# A nanobody against a Streptomyces helix-turn-helix regulator

The target is a helix-turn-helix transcriptional regulator from Streptomyces.

Target sequence: MDGDDRRRRFGGYLAGLRQGTGLSQRQLAARLCTVSGTHSVTRNEVSRWERGERVPESWLPFLARALGVGPADMEQAAAYARGDQRSRPSSTRRRPGGSPDYREPATGRAL

Starting nanobody, numbered sequentially along the chain: QVQLQESGGGLVQPGGSLRLSCAASGTSLIGFKVGWYRQAPGKERELVASITSDGRTNYAESVEGRFTISRDNVKNTLYLQMNSLKPEDTAMYYCRDFFWDSWGQGTQVTVSS

Modelled complex:
């Protein structure tokens, strides 16, 4: 129950950010493909994210950049959607998934 | 975290109108569902109106047709236009962000003859 509601909140957040930029779901998908150097995002995938089917974890840095939001703000919203509060408090900034969170991102293919 | 500040409340006669504003700071409201609640003395806080990030509205039955919620994403502000006010609309009005569960401090609306 709470998890579904939180994912829907996050999906709504993404949709609202997209609306603020004036991009359609198709245009956002295309922009994400451009900044990531891939062709793996479609309008349908954006629609699924916006309906709250899942938090698009690997895409968060690209979404923040494409939608003009600070990466930390995007991550905080995603963490809330995941329910991270149950596991670790916000010691300031947890190791930002120190893992290669940025993954081959925009730099990987700057056209 | 968002910080919310309501304004526009006051004393008005039955049948009158008021426009409430909720200015947000700290972060943009763009992307978030937001709404207005009210609480009359001795009563529970109740939802008055909400508006989703994509513009869909929902109203309590007691205000439908009289109140209009809107948002201005450029000004980062939420509005409630209240028309045909009745004494039963007397309450403290709060704006809320549903993502963060953030609330403003409230603005008083008093409708009395």

All structures and binding effects here are computed predictions, not measurements.

## Trial 1: F99H

The first swap puts histidine in place of Phe99 in the binder's CDR3 loop. The starting design has no reliable placement on the target, so the phenylalanine's contacts are unknown. It seems from the prediction that F99H is unfavorable to binding. The variant cannot be placed reliably either, so no contacts explain the decline, and Phe99 stays.

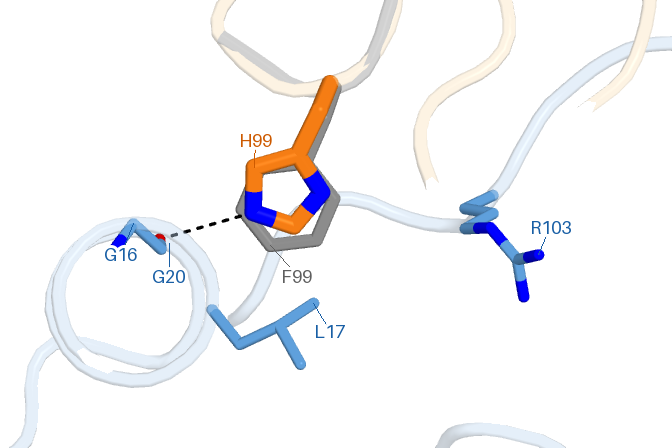
F99H near target Gly16, Leu17 and Gly20, with the old binder laid onto the new pose, the old side chain gray, the new one orange and target residues blue. Throughout, dashed lines are the polar contacts of just the one model drawn; a bond that most other predictions lack is treated as absent in the text.

## Trial 2: F99L

The same Phe99, with no known partners, becomes leucine, which is hydrophobic but not aromatic. According to the prediction, F99L makes the binder worse at holding the target. The pose remains uncertain and offers no explanation. The starting design stands.

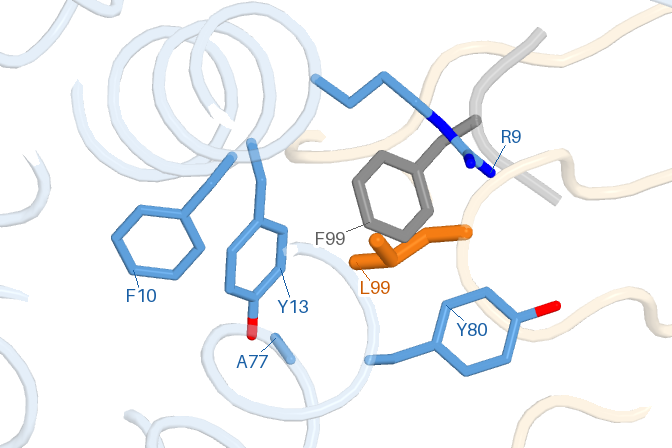
F99L with target Arg9, Phe10, Tyr13, Ala77 and Tyr80.

## Trial 3: F99Y

Binder Phe99 now becomes tyrosine, which adds a hydroxyl to the ring. It would seem that F99Y leaves predicted affinity far higher, and the variant becomes the best design so far.

A well-defined pose appears. Tyr99 nestles against the target's helical residues Arg9, Phe10, Tyr13, Ala77 and Tyr80. Its backbone hydrogen-bonds to Arg9, and its hydroxyl to the backbone of Ala77. The ring probably fills this largely aromatic pocket while the hydroxyl fixes its orientation.

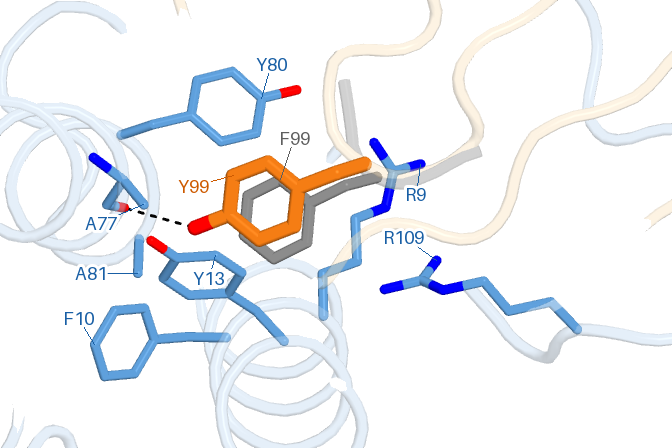
F99Y with target Arg9, Phe10, Tyr13, Ala77 and Tyr80, the old binder laid onto the new pose.

## Trial 4: S53R

Arginine replaces Ser53 of the binder's CDR2, which rests on target Gly16 and hydrogen-bonds to its backbone. The affinity forecast for S53R is a steep decline from the best design so far. The binder no longer has a dependable pose, and the swap is dropped. Glycine lets a partner come very close to a helix, so there may be no room for arginine.

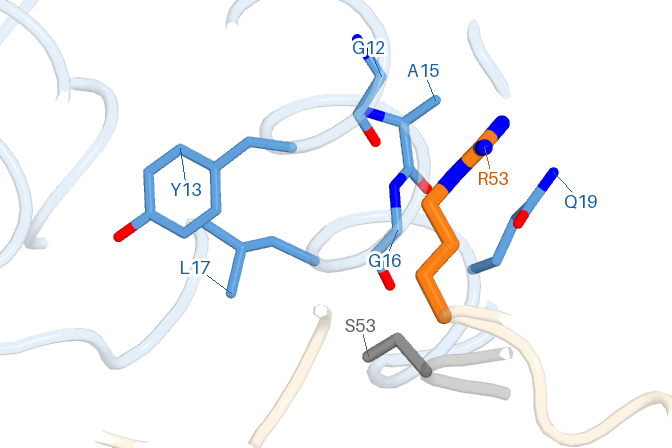
S53R laid onto the earlier design's pose, near target Gly12, Tyr13, Gly16 and Gln19.

## Trial 5: I30R

Ile30 in the binder's CDR1, which only grazes target Tyr13 and Leu17, becomes arginine. It seems that I30R, placed in the best design so far, is favorable to modelled binding, and it is carried forward.

The pose adjusts, and Arg30 lies against target Leu17 while hydrogen-bonding to the backbone of Leu67 and Gly68. These sit where a helix gives way to a loop, a setting that often exposes carbonyl oxygens. Arginine's reach and hydrogen-bond donors probably suit them.

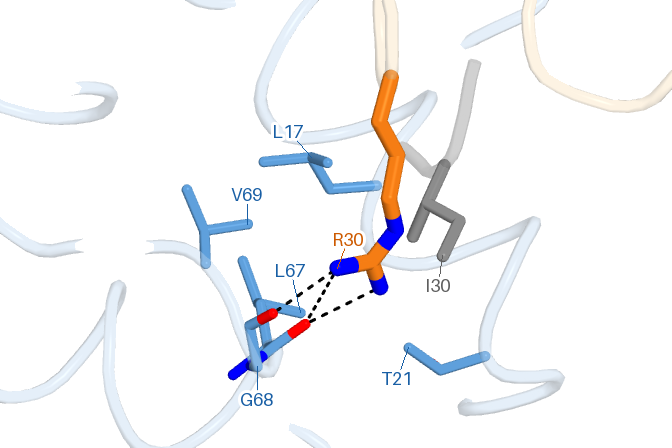
I30R with target Leu17, Leu67, Gly68 and Val69.

## Trial 6: K33S/S53N

Binder Lys33, which has no consistent target partner, becomes serine, while Ser53, resting on target Gly16, becomes asparagine. According to the prediction, K33S/S53N makes the binder much worse at holding the target. No trustworthy pose remains, and neither swap is kept. Crowding at position 53 is plausible, but its effect cannot be separated from the loss of the lysine.

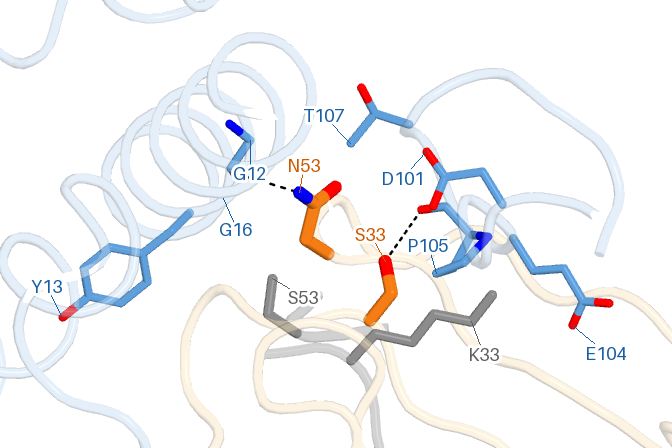
K33S/S53N with target residues including Gly12, Tyr13 and Gly16.

## Trial 7: D54E

Asp54 in the binder's CDR2, in glancing contact with target Gln19, is lengthened to glutamate. It would seem that D54E leaves computed affinity about where it was. The binder shifts, and Glu54 brushes target Gly16 and Gln19. Neither acid finds a firm partner, which may be why length matters little. The swap is not adopted.

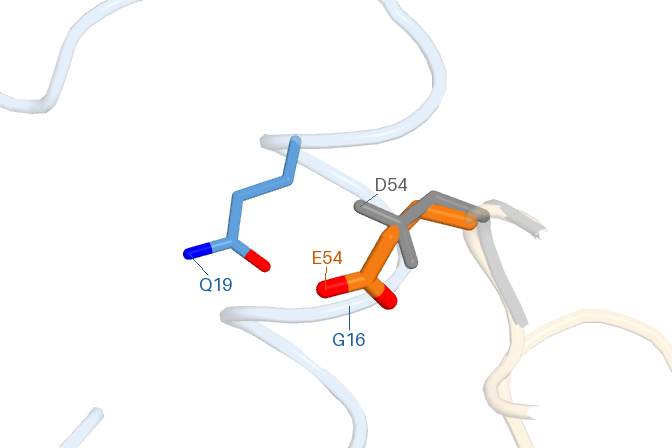
D54E with target Gly16 and Gln19, the old binder laid onto the new pose.

## Trial 8: R30L/Y99F

Leucine replaces binder Arg30, which bonds to the target backbone at Leu67 and Gly68, and phenylalanine replaces Tyr99, which bonds to it at Ala77. The predicted affinity of R30L/Y99F marks a large decline from the best design so far.

In an altered pose, Leu30 still meets target Leu17, and Phe99 keeps its backbone bond and its pocket neighbors apart from Phe10. The side-chain hydrogen bonds are gone at both positions, suggesting that hydrophobic contact cannot stand in for them, though each swap's share is unknown. Both are discarded.

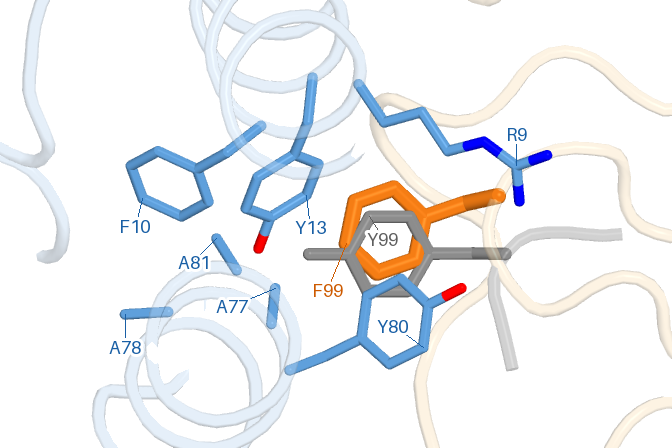
The Y99F swap with target Arg9, Phe10, Tyr13, Ala77 and Tyr80.

## Trial 9: G31Y/S53G

Binder Gly31, which skims target Gly12, Tyr13 and Leu17, becomes tyrosine, and Ser53, against target Gly16, becomes glycine. It seems that G31Y/S53G is strongly unfavorable to predicted binding. The binder loses its defined placement, and the pair is set aside. A bulky ring so near the target helix could clash, although this trial does not isolate that effect.

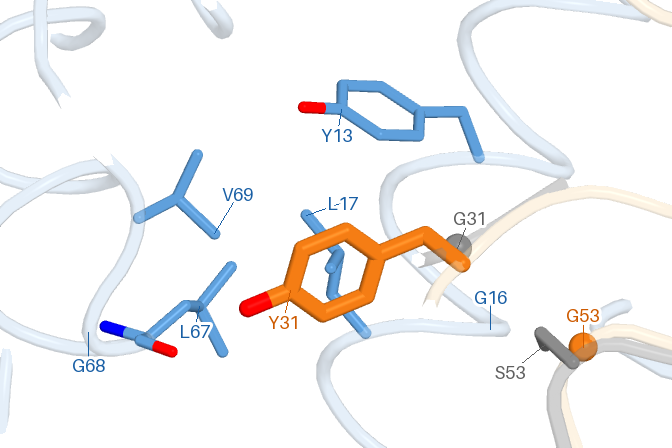
G31Y/S53G laid onto the earlier design's pose, near target Tyr13, Gly16, Leu17 and Leu67.

## Trial 10: S53G/D54G

Binder Ser53, against target Gly16, and Asp54, just reaching target Gln19, both become glycine. According to the prediction, S53G/D54G makes the binder better at holding the target, and both swaps join the best design so far.

The binder resettles, with both glycines lightly touching target Gly16 and Gly20, and Gly54 also near Gln19. Such faint contacts do not explain the gain. A trimmer, more flexible loop may fit this flat stretch of helix, but neither swap can take the credit alone.

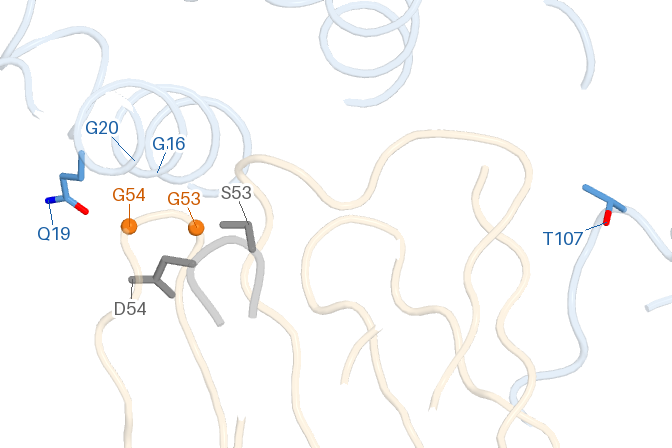
S53G/D54G with target Gly16, Gln19 and Gly20.

## Trial 11: G53T/D101Y

Threonine replaces binder Gly53, which skims target Gly16 and Gly20, and tyrosine replaces CDR3 Asp101, which forms a salt bridge with target Arg9. It would seem that G53T/D101Y leaves expected affinity far lower, so neither is kept.

Thr53 sits on target Gly16 and bonds to its backbone, while Tyr101 merely leans on Arg9. As the pose moves, the backbones of binder Gln1 and Gly26 gain hydrogen bonds to target Gln76, but binder Phe98 loses its backbone bond to Arg9 and Trp100 leaves target Ala77. The weakened network around Arg9 is a likely cause, though bulk at position 53 may contribute.

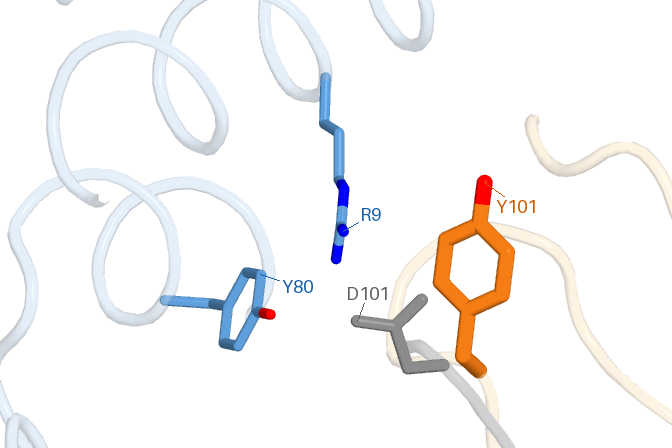
The D101Y swap with target Arg9 and Tyr80.

## Trial 12: G26L

Gly26 in the binder's CDR1, in faint contact with target Gln76, becomes leucine. The affinity forecast for G26L shows no real departure from the best design so far. The pose changes and Leu26 finds no lasting partner, suggesting a position at the margin of the interface. Gly26 stays.

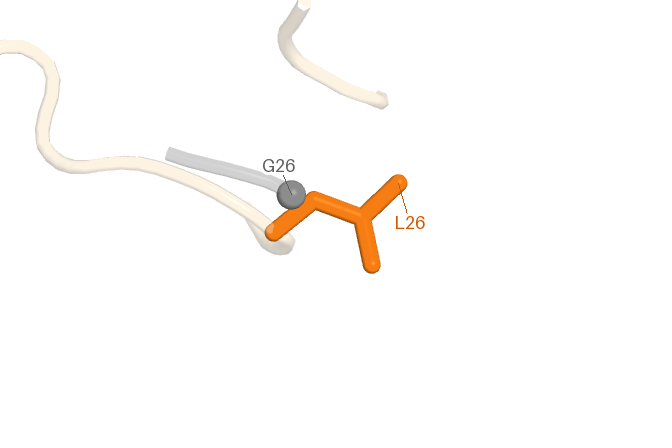
G26L, with no target residue close enough to be drawn.

## Trial 13: F32H

Histidine replaces Phe32 of the binder's CDR1, which lies against target Tyr13. It seems that F32H is largely inconsequential for modelled binding, and Phe32 is retained.

His32 still meets Tyr13, so either flat ring may serve. In the shifted pose, binder Gln1 contacts target Thr92, and binder Val2 contacts Pro89 and shares a backbone hydrogen bond with Ser90. Meanwhile binder Thr27 loses its bond to target Asp73, and Trp100 its contact with Ala77. These changes may roughly cancel.

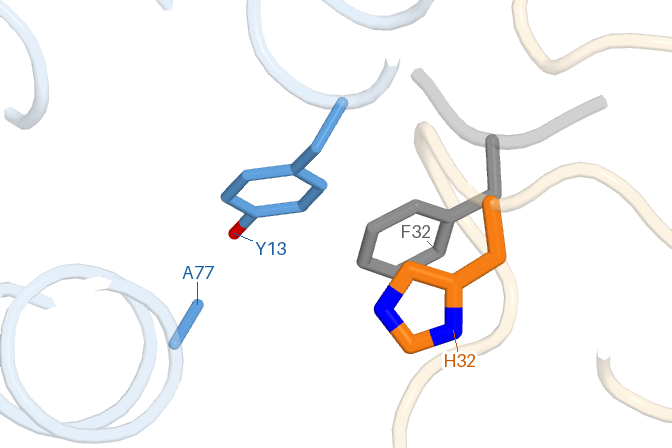
F32H with target Tyr13 and Ala77.

## Trial 14: G31N

Binder Gly31, now brushing target Gly12, Tyr13, Gly16 and Leu17, becomes asparagine. According to the prediction, G31N makes the binder far worse at holding the target. No reliable pose survives, and glycine stays. Together with the earlier variant containing G31Y, this suggests that the position has no room for a side chain, or needs a backbone shape that glycine adopts most easily.

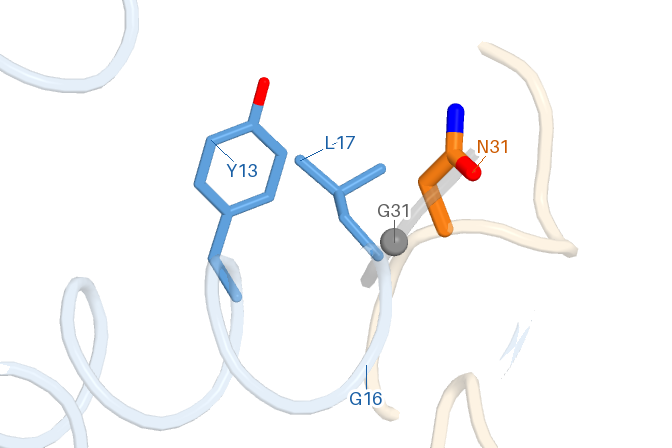
G31N with target Tyr13, Gly16 and Leu17.

## Trial 15: W100V

Trp100 in the binder's CDR3, spread across target Gln76, Ala77 and Tyr80, becomes valine. It would seem that W100V leaves predicted affinity lower. The binder shifts, and Val100 reaches only Tyr80. The broad indole probably covers a stretch of helix that valine cannot span, and Trp100 remains.

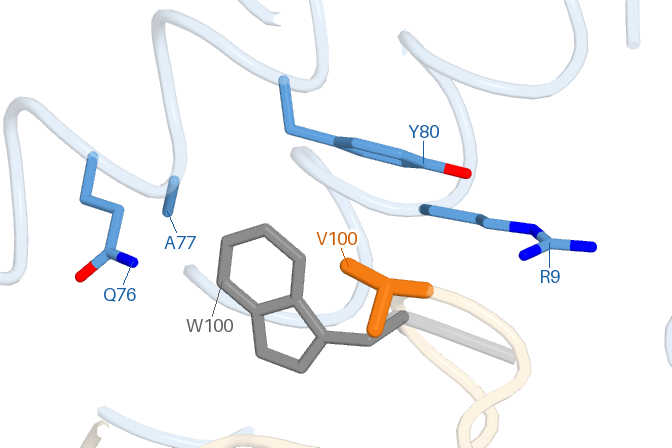
W100V with target Arg9, Gln76, Ala77 and Tyr80.

## Trial 16: Y99K

Lysine replaces binder Tyr99 in the pocket formed by target Arg9, Phe10, Tyr13, Ala77 and Tyr80. The computed affinity of Y99K marks a sharp decline from the best design so far. The variant has no settled pose and is dropped. Lysine lacks the ring and would bring a positive charge beside Arg9, and both features probably count against it.

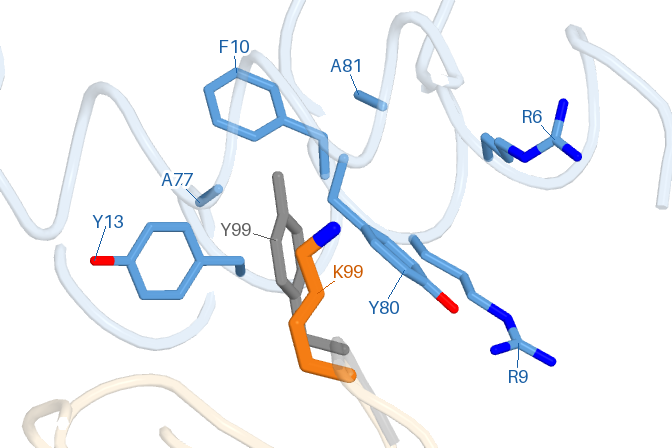
Y99K with target Arg6, Arg9, Phe10, Tyr13, Ala77 and Tyr80.

## Trial 17: Y99S

Binder Tyr99, seated in that pocket and bonded to target Ala77, becomes serine, a small residue that also bears a hydroxyl. It seems that Y99S is highly unfavorable to predicted binding. In a displaced pose, Ser99 only grazes target Arg9, and neighboring Trp100 loses contact with target Gln76. The hydroxyl apparently needs the ring to fill the pocket and carry it to Ala77. Tyr99 stays.

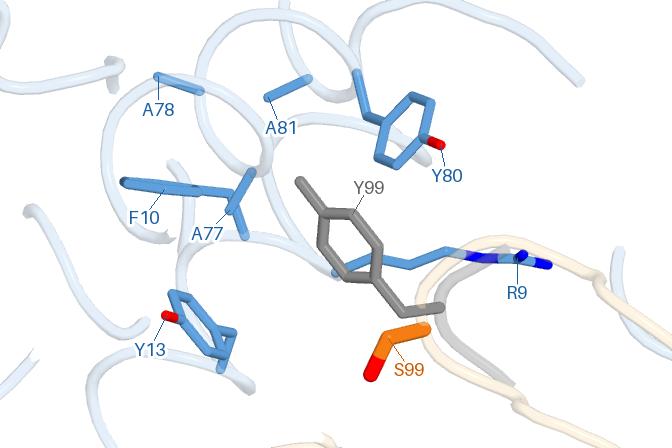
Y99S with target Arg9, Phe10, Tyr13, Ala77 and Tyr80.

## Trial 18: R30Y/F32Y

Tyrosines replace binder Arg30, which contacts target Leu17, Leu67 and Gly68, and binder Phe32, which rests on target Tyr13. According to the prediction, R30Y/F32Y makes the binder worse at holding the target, and the pair is not kept.

Tyr30 lies against target Leu17 and Val69 without arginine's bonds to the backbone, while Tyr32 still meets Tyr13. Binder Thr27 moves its hydrogen bond from target Asp73 to Gln76. Losing the arginine's bonds is a plausible cause, though neither swap is tested alone.

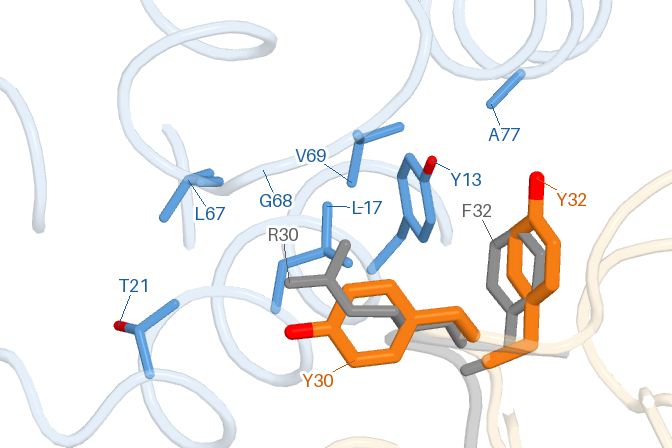
R30Y/F32Y with target Tyr13, Leu17, Leu67, Gly68 and Val69.

## The final design and what the target wants

The best design overall carries I30R/S53G/D54G/F99Y. It has a confidently modelled interface and is predicted to bind far better than the start.

Final sequence: QVQLQESGGGLVQPGGSLRLSCAASGTSLRGFKVGWYRQAPGKERELVASITGGGRTNYAESVEGRFTISRDNVKNTLYLQMNSLKPEDTAMYYCRDFYWDSWGQGTQVTVSS

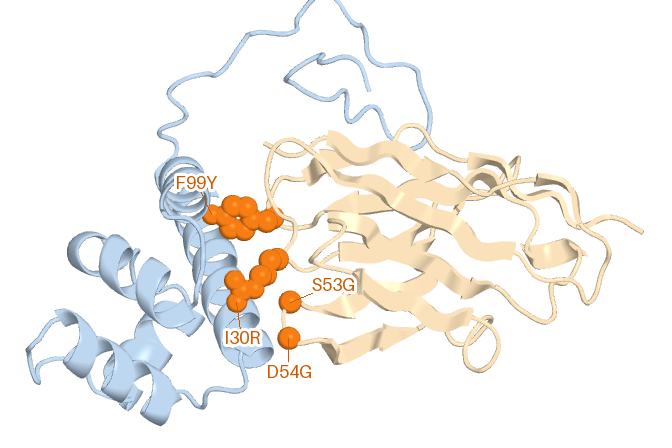
The whole final complex, with the target pale blue, the binder pale orange and the side chains that differ from the start as orange spheres.

The predictions favor a binder anchored through CDR3. Tyrosine at position 99 supplies a ring for the pocket between the target's helices and a hydroxyl for the backbone of Ala77. Beside it, a broad Trp100 covers target Gln76, Ala77 and Tyr80, while an acidic Asp101 and the backbone of Phe98 engage target Arg9.

In CDR1, they favor a long hydrogen-bond donor, Arg30, for the target backbone at Leu67 and Gly68, glycine at 31, and a ring at 32 against target Tyr13. Binder Thr27 adds a bond to target Asp73. In CDR2, paired glycines at 53 and 54 fare best opposite target Gly16 and Gly20.

The predictions argue against replacing Tyr99, shrinking Trp100, or adding bulk at binder positions 31 and 53. Giving up Arg30 or Asp101 also looks costly, although those removals occur only in paired swaps.